The starting design was a nanobody that sat against hydroxymethylpyrimidine/phosphomethylpyrimidine kinase, using one face of its framework as well as its three CDR loops. Every structure and outcome here was computed, so experiments could show different effects on binding.

Target sequence: MTAPTPPVTPPLVLTVAGSDSGGGAGIQADLKTMLALGTHGMSVLTAVTAQNSRGVQGAWELPVEAVRAQYRSVVDDIGVQAVKTGMLSSAELVETVAELLAGTDAPAVVDPVGVSKHGDALLASSALESVRTRLLPVATVATPNLDEVAQLTGVRVDDETDLRRAAAAVLAFGPRWALIKGGHLAGDAVDLLTDGSEEHWLRAPRLDNRHTHGTGCTLASAVACGLAKGQSVPVAVRAAKEYVTGAITAGFPLGGGIGPVDHGWALGE

Starting nanobody sequence: QVQLVESGGGLVQPGRSLRLSCAASGYTLSKSAAAWYRQAPGKQRELVASIAAEDIEYYADSVKGRFTISRDNGKNTVYLQMNSLKPEDTAVYYCNVNAPKYWGQGTQVTVSS

This is the structural model for those sequences.
Amino acid sequence: MTAPTPPVTPPLVLTVAGSDSGGGAGIQADLKTMLALGTHGMSVLTAVTAQNSRGVQGAWELPVEAVRAQYRSVVDDIGVQAVKTGMLSSAELVETVAELLAGTDAPAVVDPVGVSKHGDALLASSALESVRTRLLPVATVATPNLDEVAQLTGVRVDDETDLRRAAAAVLAFGPRWALIKGGHLAGDAVDLLTDGSEEHWLRAPRLDNRHTHGTGCTLASAVACGLAKGQSVPVAVRAAKEYVTGAITAGFPLGGGIGPVDHGWALGE
Amino acid sequence: QVQLVESGGGLVQPGRSLRLSCAASGYTLSKSAAAWYRQAPGKQRELVASIAAEDIEYYADSVKGRFTISRDNGKNTVYLQMNSLKPEDTAVYYCNVNAPKYWGQGTQVTVSS
Repeated sequence: MTAPTPPVTPPLVLTVAGSDSGGGAGIQADLKTMLALGTHGMSVLTAVTAQNSRGVQGAWELPVEAVRAQYRSVVDDIGVQAVKTGMLSSAELVETVAELLAGTDAPAVVDPVGVSKHGDALLASSALESVRTRLLPVATVATPNLDEVAQLTGVRVDDETDLRRAAAAVLAFGPRWALIKGGHLAGDAVDLLTDGSEEHWLRAPRLDNRHTHGTGCTLASAVACGLAKGQSVPVAVRAAKEYVTGAITAGFPLGGGIGPVDHGWALGE
Repeated sequence: QVQLVESGGGLVQPGRSLRLSCAASGYTLSKSAAAWYRQAPGKQRELVASIAAEDIEYYADSVKGRFTISRDNGKNTVYLQMNSLKPEDTAVYYCNVNAPKYWGQGTQVTVSS
């Protein structure tokens, strides 16, 4: 009988995001992804939502003091190897989180999901400006979709040539890498990952599953997991895309609305 | 071996203008995004203006209409023309390029009566 291998601390990944009480997105998706990918997931909760398969019925933003306290409790004792940010609903939260990230020696995956989708145009405008001027500058990887690119940069994408222009515009805000989630240009899903020098084109077949809740959160968290493992950005993104494709394929119904991706699809039986 | 050297800062009265320059060596500005950031005392560094490789310009809301970013590819230099300066513009201004990311040492701008 050989000597047992000593326990090894798994890679440490922090999500800074809101909750999803239905479990399909938010920190719930992030923590499930982190577990599925062999990391120790941690969370800083920025907002509580009452949320199910049909949508969001209520939301309560936490004070920035509570966000700082959670972040300090994690970083000062446990530490982090990568951070992922999700939806941040106010300029004050965006600026607070950007400050905390700037003081943290770890790669940051910034998912600007949700900045584009709220009913108060004035609040959306000020939060969006803080994303451009404070949060994106500290990102290792920014992961906007085409709607978010249009909101952040004014660039609209009609074809693959436009993806390079979109990426250049996002890189001008200062992330080290831009992952432009191109969606279905000419049928297949096409994403462009670039740092302005290297280009990595990620193509996947169109998936025909309606149960896709949490896709964006899951992709961003999976990238953060790869970075926490010491992978380069291109390696982490390719692995994350492969994982998310499996999660979407295995997405399942919940309730009367749209079900989630299956974060546990790769965990075996 | 990459150097970004800012110049053109100084003390000016409100309403006046300054022009900042950032000369690059070891890096070709025409093929990448270049930007100006600023940092006021006790605050996080923030993006002020940027110009992408395809000459897409961005301006922070606080400076739109007053500041203009430009570059001269023949001189490998990026500029920030700052008009109608306000006390709130007081900061150290940093030149930045982004792939890979490099920073200049900064130039102080002080707007005070």

Residues are numbered sequentially along each chain, without an antibody numbering scheme. The binder's framework lay across helical parts of the target: its Q44 touched target A98 and E99, its E46 formed a salt bridge with target R134, and its L47 made a backbone hydrogen bond with target T133. CDR1 and CDR2 met the helical stretch from target R165 to F173, with CDR2 also reaching target E129, R132 and T133. CDR3 lay against the target loops around G174 and D195.

The first mutant, Y58→E in CDR2, underperformed the starting design in silico by a wide margin. The tyrosine had packed against target R132, T133 and F173 and hydrogen-bonded to target E129, whereas the mutant could not be placed reliably. Glutamate probably lacked the surface to cover this patch, and it would have brought a negative charge near E129.

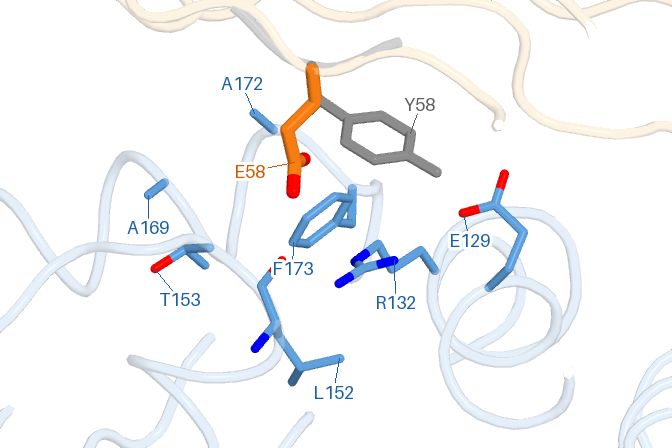
Y58→E overlaid on the earlier pose near target E129, R132 and F173, with the old side chain gray, the new one orange and target residues blue. Each close-up shows one of several predicted models, with close polar atoms joined by dashes; a bond that most other predictions lack is treated as absent in the text.

With K101→Q in CDR3, predicted affinity decreased sharply. The lysine had donated hydrogen bonds to the target backbone at P137 and G174, and without it the model found no dependable arrangement. Glutamine can also donate hydrogen bonds, but it is shorter and may not have reached those carbonyls.

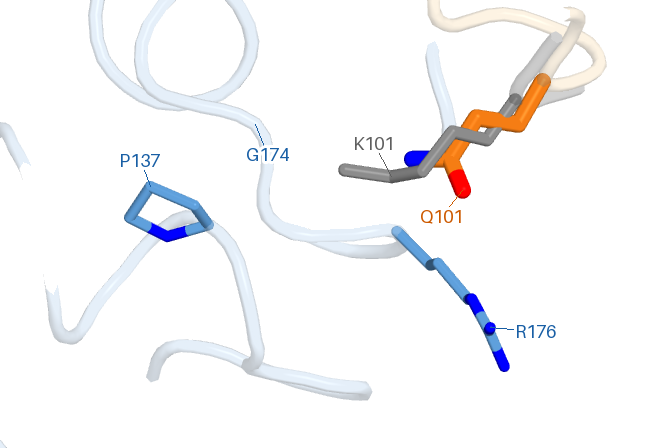
K101→Q beside target P137, G174 and R176.

A99→Q, also in CDR3, increased predicted affinity and became the running best. Alanine had rested on target D195 and G196, while glutamine packed on D195 alone. The contacts did not explain the gain, although a flexible amide is a plausible partner for an aspartate in a loop.

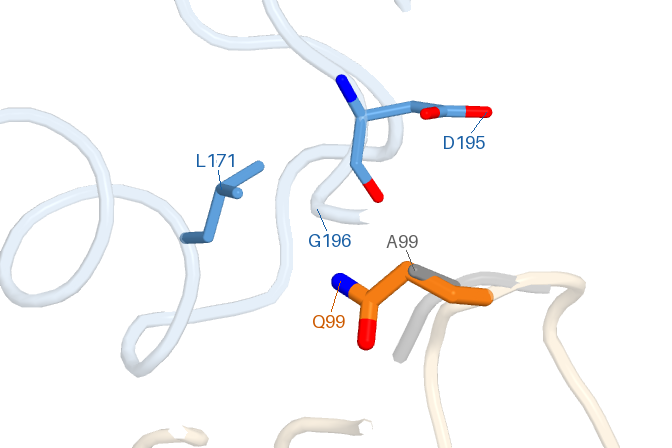
A99→Q beside target L171, D195 and G196.

The Y58→G mutant fell far below the running best in silico. Glycine left no side chain to cover target R132, T133 and F173 or to bond with E129, and the docking became uncertain. Since this edit added no charge, the result suggested that losing the tyrosine side chain was costly in itself.

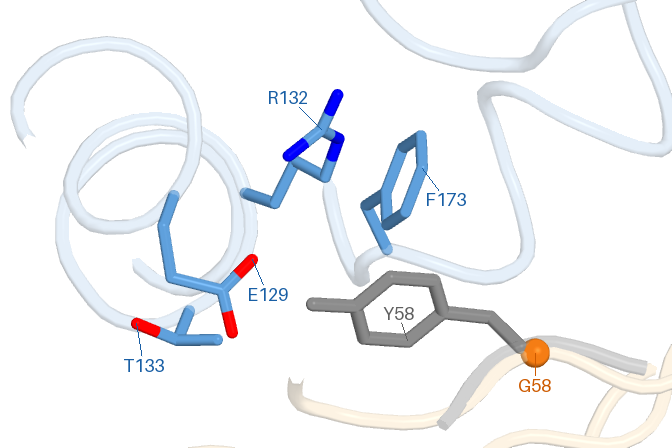
Y58→G overlaid on the earlier pose, with target E129, R132, T133 and F173.

Y58→F outperformed the running best in silico and replaced it, joining Q99. Phenylalanine gave up the hydrogen bond to target E129 but kept the packing on R132, T133 and F173. The ring therefore appeared to be the useful part of tyrosine. A hydroxyl must shed water to enter an interface, and its hydrogen bond does not always repay that cost.

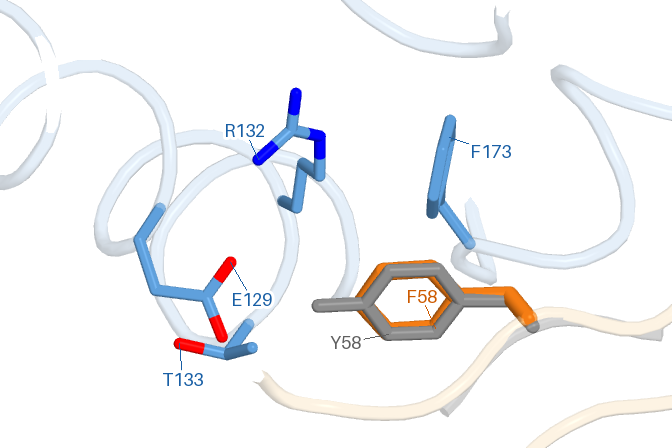
Y58→F among target E129, R132, T133 and F173.

Predicted affinity dropped steeply with E54→D in CDR2. In the running best the glutamate lay against target A168, and the aspartate mutant had no trustworthy placement. The edit kept the charge and removed just one methylene. Shorter reach or a changed loop shape may have mattered, but that modest contact did not account for so large a loss.

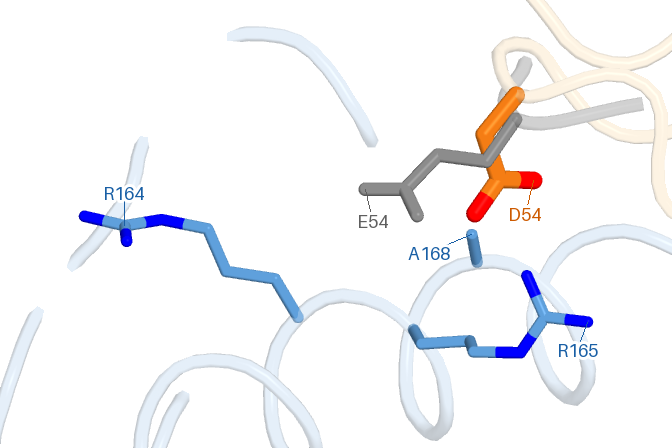
E54→D overlaid on the earlier pose, with target R164, R165 and A168.

S50→K, in CDR2, underperformed heavily in silico. Serine had fitted against target A172 and hydrogen-bonded to its backbone, near the end of a helix where carbonyls are often free to accept a bond. With lysine, no convincing complex emerged. Its long, charged chain was probably too much for such close quarters.

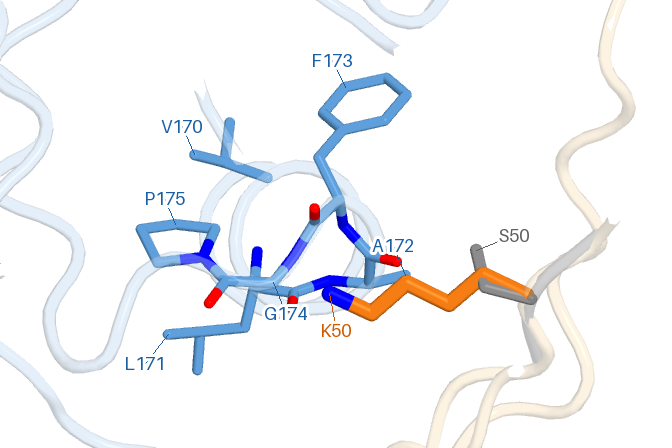
S50→K overlaid on the earlier pose, along target V170 to P175.

A33→V in CDR1 raised predicted affinity and was carried forward with F58 and Q99. Alanine had touched only target A172, whereas valine covered both L171 and A172, a likely benefit of adding two methyl groups against a nonpolar surface.

The surroundings adjusted too. Binder A52 moved from target A168 to A172, binder I56 settled on A168, and binder Q44 gained a backbone hydrogen bond to target R134. Binder S50 and N98 lost their packing on A172 and G174, respectively, though S50 kept its hydrogen bond. The gain may have owed something to this reseating.

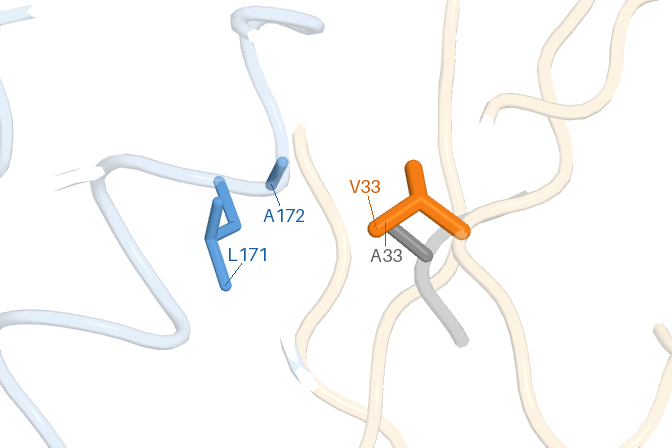
A33→V beside target L171 and A172.

For S50→G, the decrease in predicted affinity was large. Glycine only grazed target A172 and had no hydroxyl to bond to its backbone. Two hydrogen bonds also vanished elsewhere, one from binder Q44 to target R134 and one that binder Q99 had by then formed with target D195. Smallness alone did not suffice, which suggested that the serine hydroxyl helped hold the interface in register.

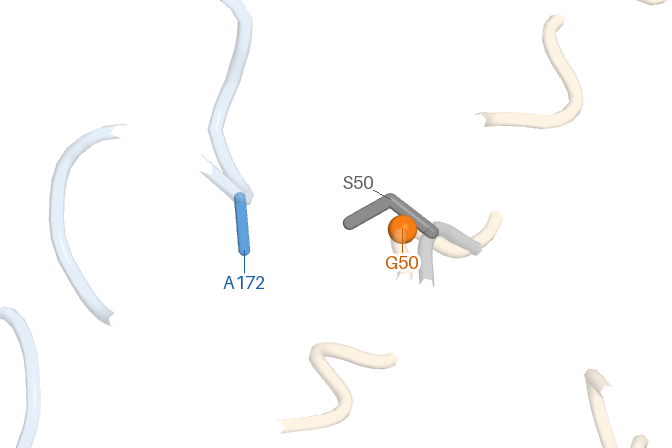
S50→G beside target A172.

K101→M left predicted affinity essentially unchanged, so the running best kept its lysine. By this stage that lysine only brushed target P137 and G174, and methionine lay against target R176 instead. A positive charge seemed dispensable in this background. Methionine may have preserved the lysine's long, greasy stem better than glutamine had, although glutamine was tested in a different design.

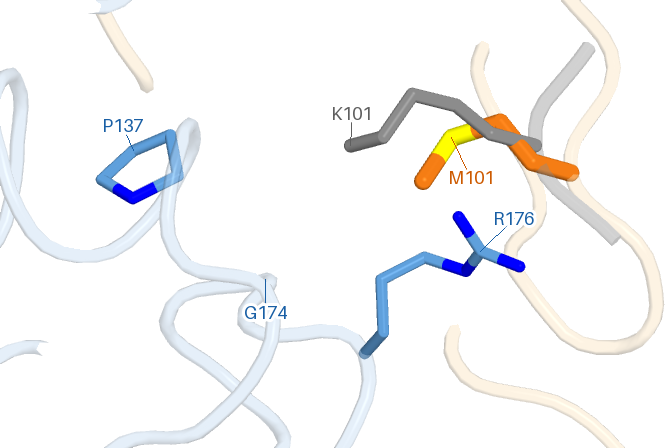
K101→M near target P137, G174 and R176.

The Q99→Y mutant performed much worse than the running best in silico. Glutamine had hydrogen-bonded to target D195 and packed on D195 and S197, but with tyrosine the binding mode was unresolved. A bulky, rigid ring was probably hard to fit against a loop that had accommodated both alanine and a flexible amide.

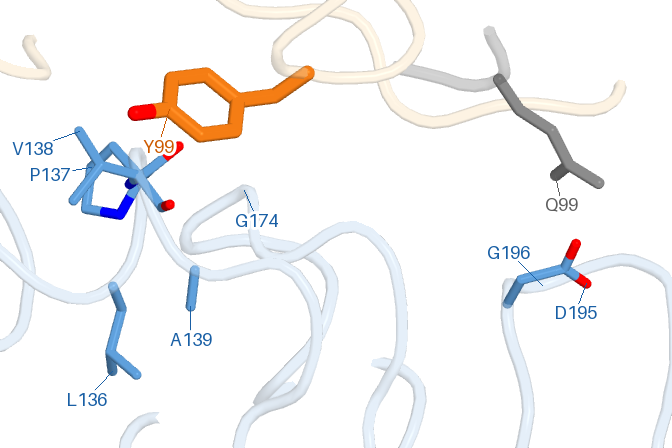
Q99→Y overlaid on the earlier pose, near target P137, G174, D195 and G196.

I56→G in CDR2 brought a steep fall in predicted affinity. Isoleucine had covered target A168 and A169, and the model could not settle on a position for the glycine mutant. Neighboring alanines make a low, nonpolar patch on a helix, well suited to a branched hydrocarbon. Glycine presumably left it bare and may also have loosened the loop.

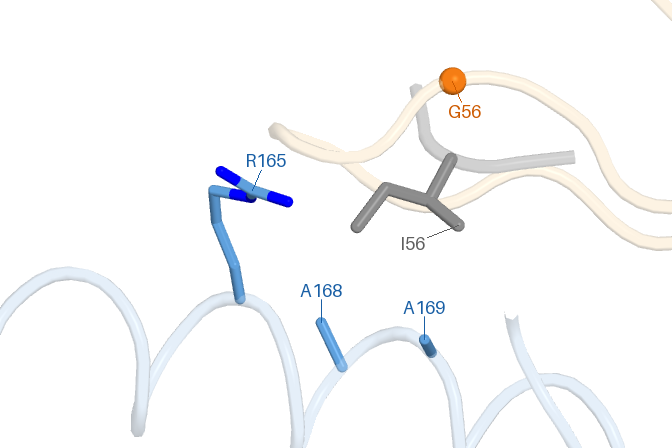
I56→G near target R165, A168 and A169.

S50→D also underperformed badly in silico. Serine's bond to the backbone of target A172 had no clear replacement, as this mutant could not be docked with any certainty. Aspartate is fairly small but normally cannot donate a hydrogen bond, and its charge would be unwelcome beside backbone carbonyls. Together with lysine and glycine, it pointed to a need for a small, neutral donor.

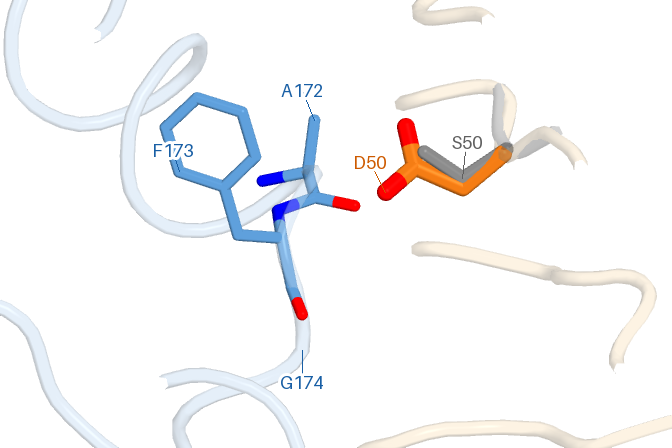
S50→D overlaid on the earlier pose, with target A172, F173 and G174.

With K101→D, predicted affinity decreased greatly. The lysine's light touch on target P137 and G174 gave way to an uncertain complex, a larger effect than those contacts could explain. One possibility was that a short carboxylate sat poorly near the target's carbonyls. Across the edits here, a long, partly hydrocarbon chain seemed better tolerated than a shorter polar one.

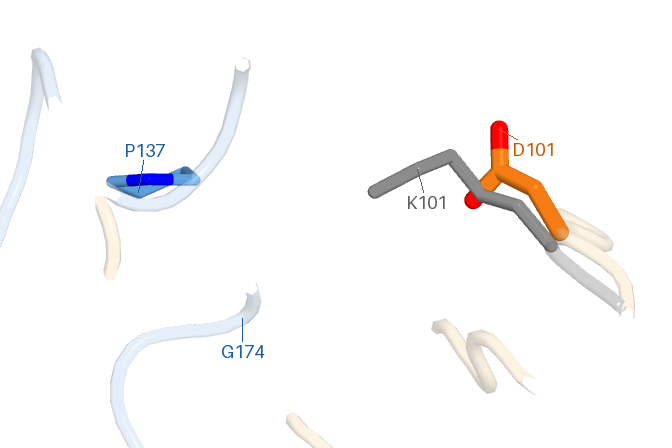
K101→D overlaid on the earlier pose, with target P137 and G174.

V33→L underperformed the running best in silico. Valine had packed on target L171 and A172, but leucine kept only A172, and a new hydrogen bond from binder Q99 to the backbone of target D195 did not compensate. Leucine branches one carbon farther out, so valine's compact shape probably mattered more than added hydrophobic bulk.

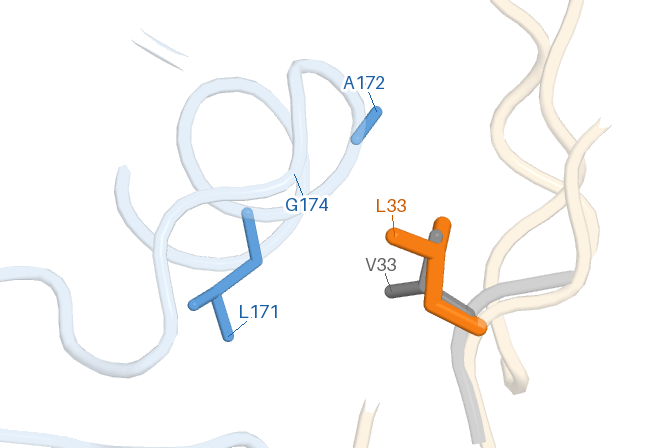
V33→L beside target L171, A172 and G174.

F58→L lowered predicted affinity by a large margin. Leucine retained target F173 and touched A172, but lost the ring's packing on R132 and T133. Binder D61 gained a salt bridge with target R132, while binder Q44 lost its backbone bond to target R134. Leucine apparently could not span the two helices as the flat ring had.

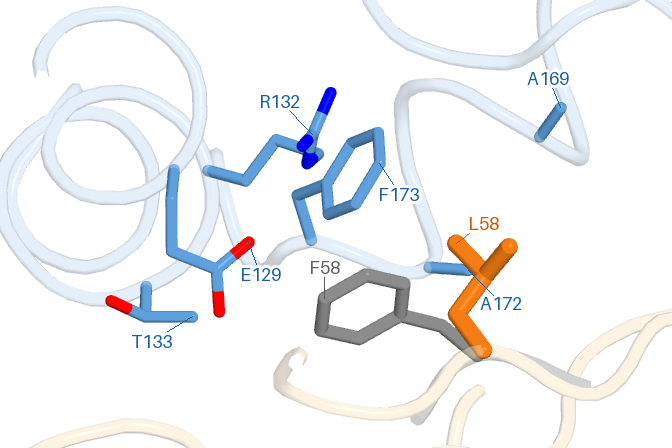
F58→L among target R132, T133, A172 and F173.

F58→M decreased predicted affinity as well, though less severely than leucine. Methionine packed on target T153, A169, A172 and F173, again giving up R132 and T133. Its flexibility may have let it find alternative nonpolar surface, but touching a wider set of residues did not make up for the ring.

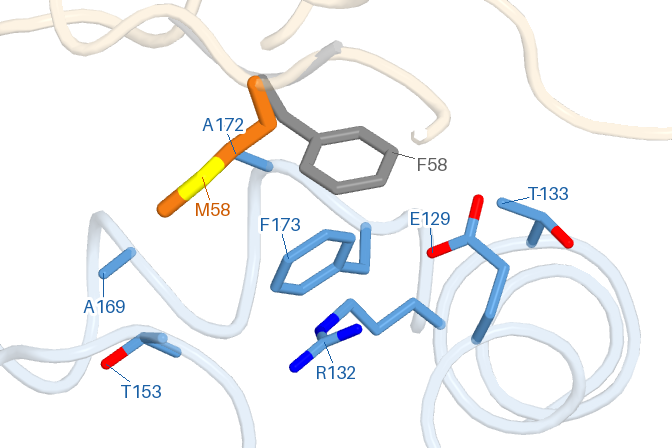
F58→M among target R132, T133, T153, A169, A172 and F173.

The best design overall combined A33→V, Y58→F and A99→Q. It far outperformed the starting design in silico, and its interface was modelled with confidence.

Final nanobody sequence: QVQLVESGGGLVQPGRSLRLSCAASGYTLSKSVAAWYRQAPGKQRELVASIAAEDIEFYADSVKGRFTISRDNGKNTVYLQMNSLKPEDTAVYYCNVNQPKYWGQGTQVTVSS

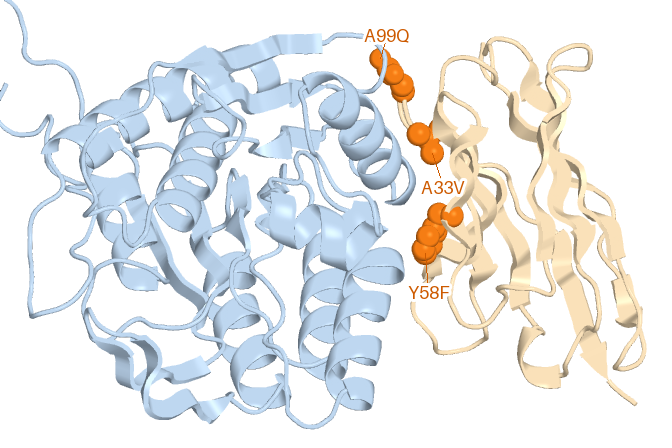
The whole final complex, with the target pale blue, the binder pale orange and the side chains at edited positions 33, 58 and 99 as orange spheres.

Taken together, the predictions favored a binder that fitted closely around the helix from target A168 to F173. That meant compact valine at binder position 33 against L171 and A172, serine at 50 to bond with the A172 backbone, and isoleucine at 56 over A168 and A169. At binder position 58 they favored an aromatic ring, preferably phenylalanine, linking target F173 to R132 and T133. Glutamine suited binder position 99 beside target D195, and 101 tolerated lysine or methionine. The framework contacts of binder E46 and L47 with target R134 and T133 were present in both the starting and final designs, but were never tested by an edit.

The predictions disfavored glycine at binder positions 50, 56 and 58, lysine or aspartate at 50, and glutamate or a nonaromatic hydrophobe at 58. They also argued against leucine at 33, tyrosine at 99, shortening the glutamate at 54, and shorter polar side chains at 101.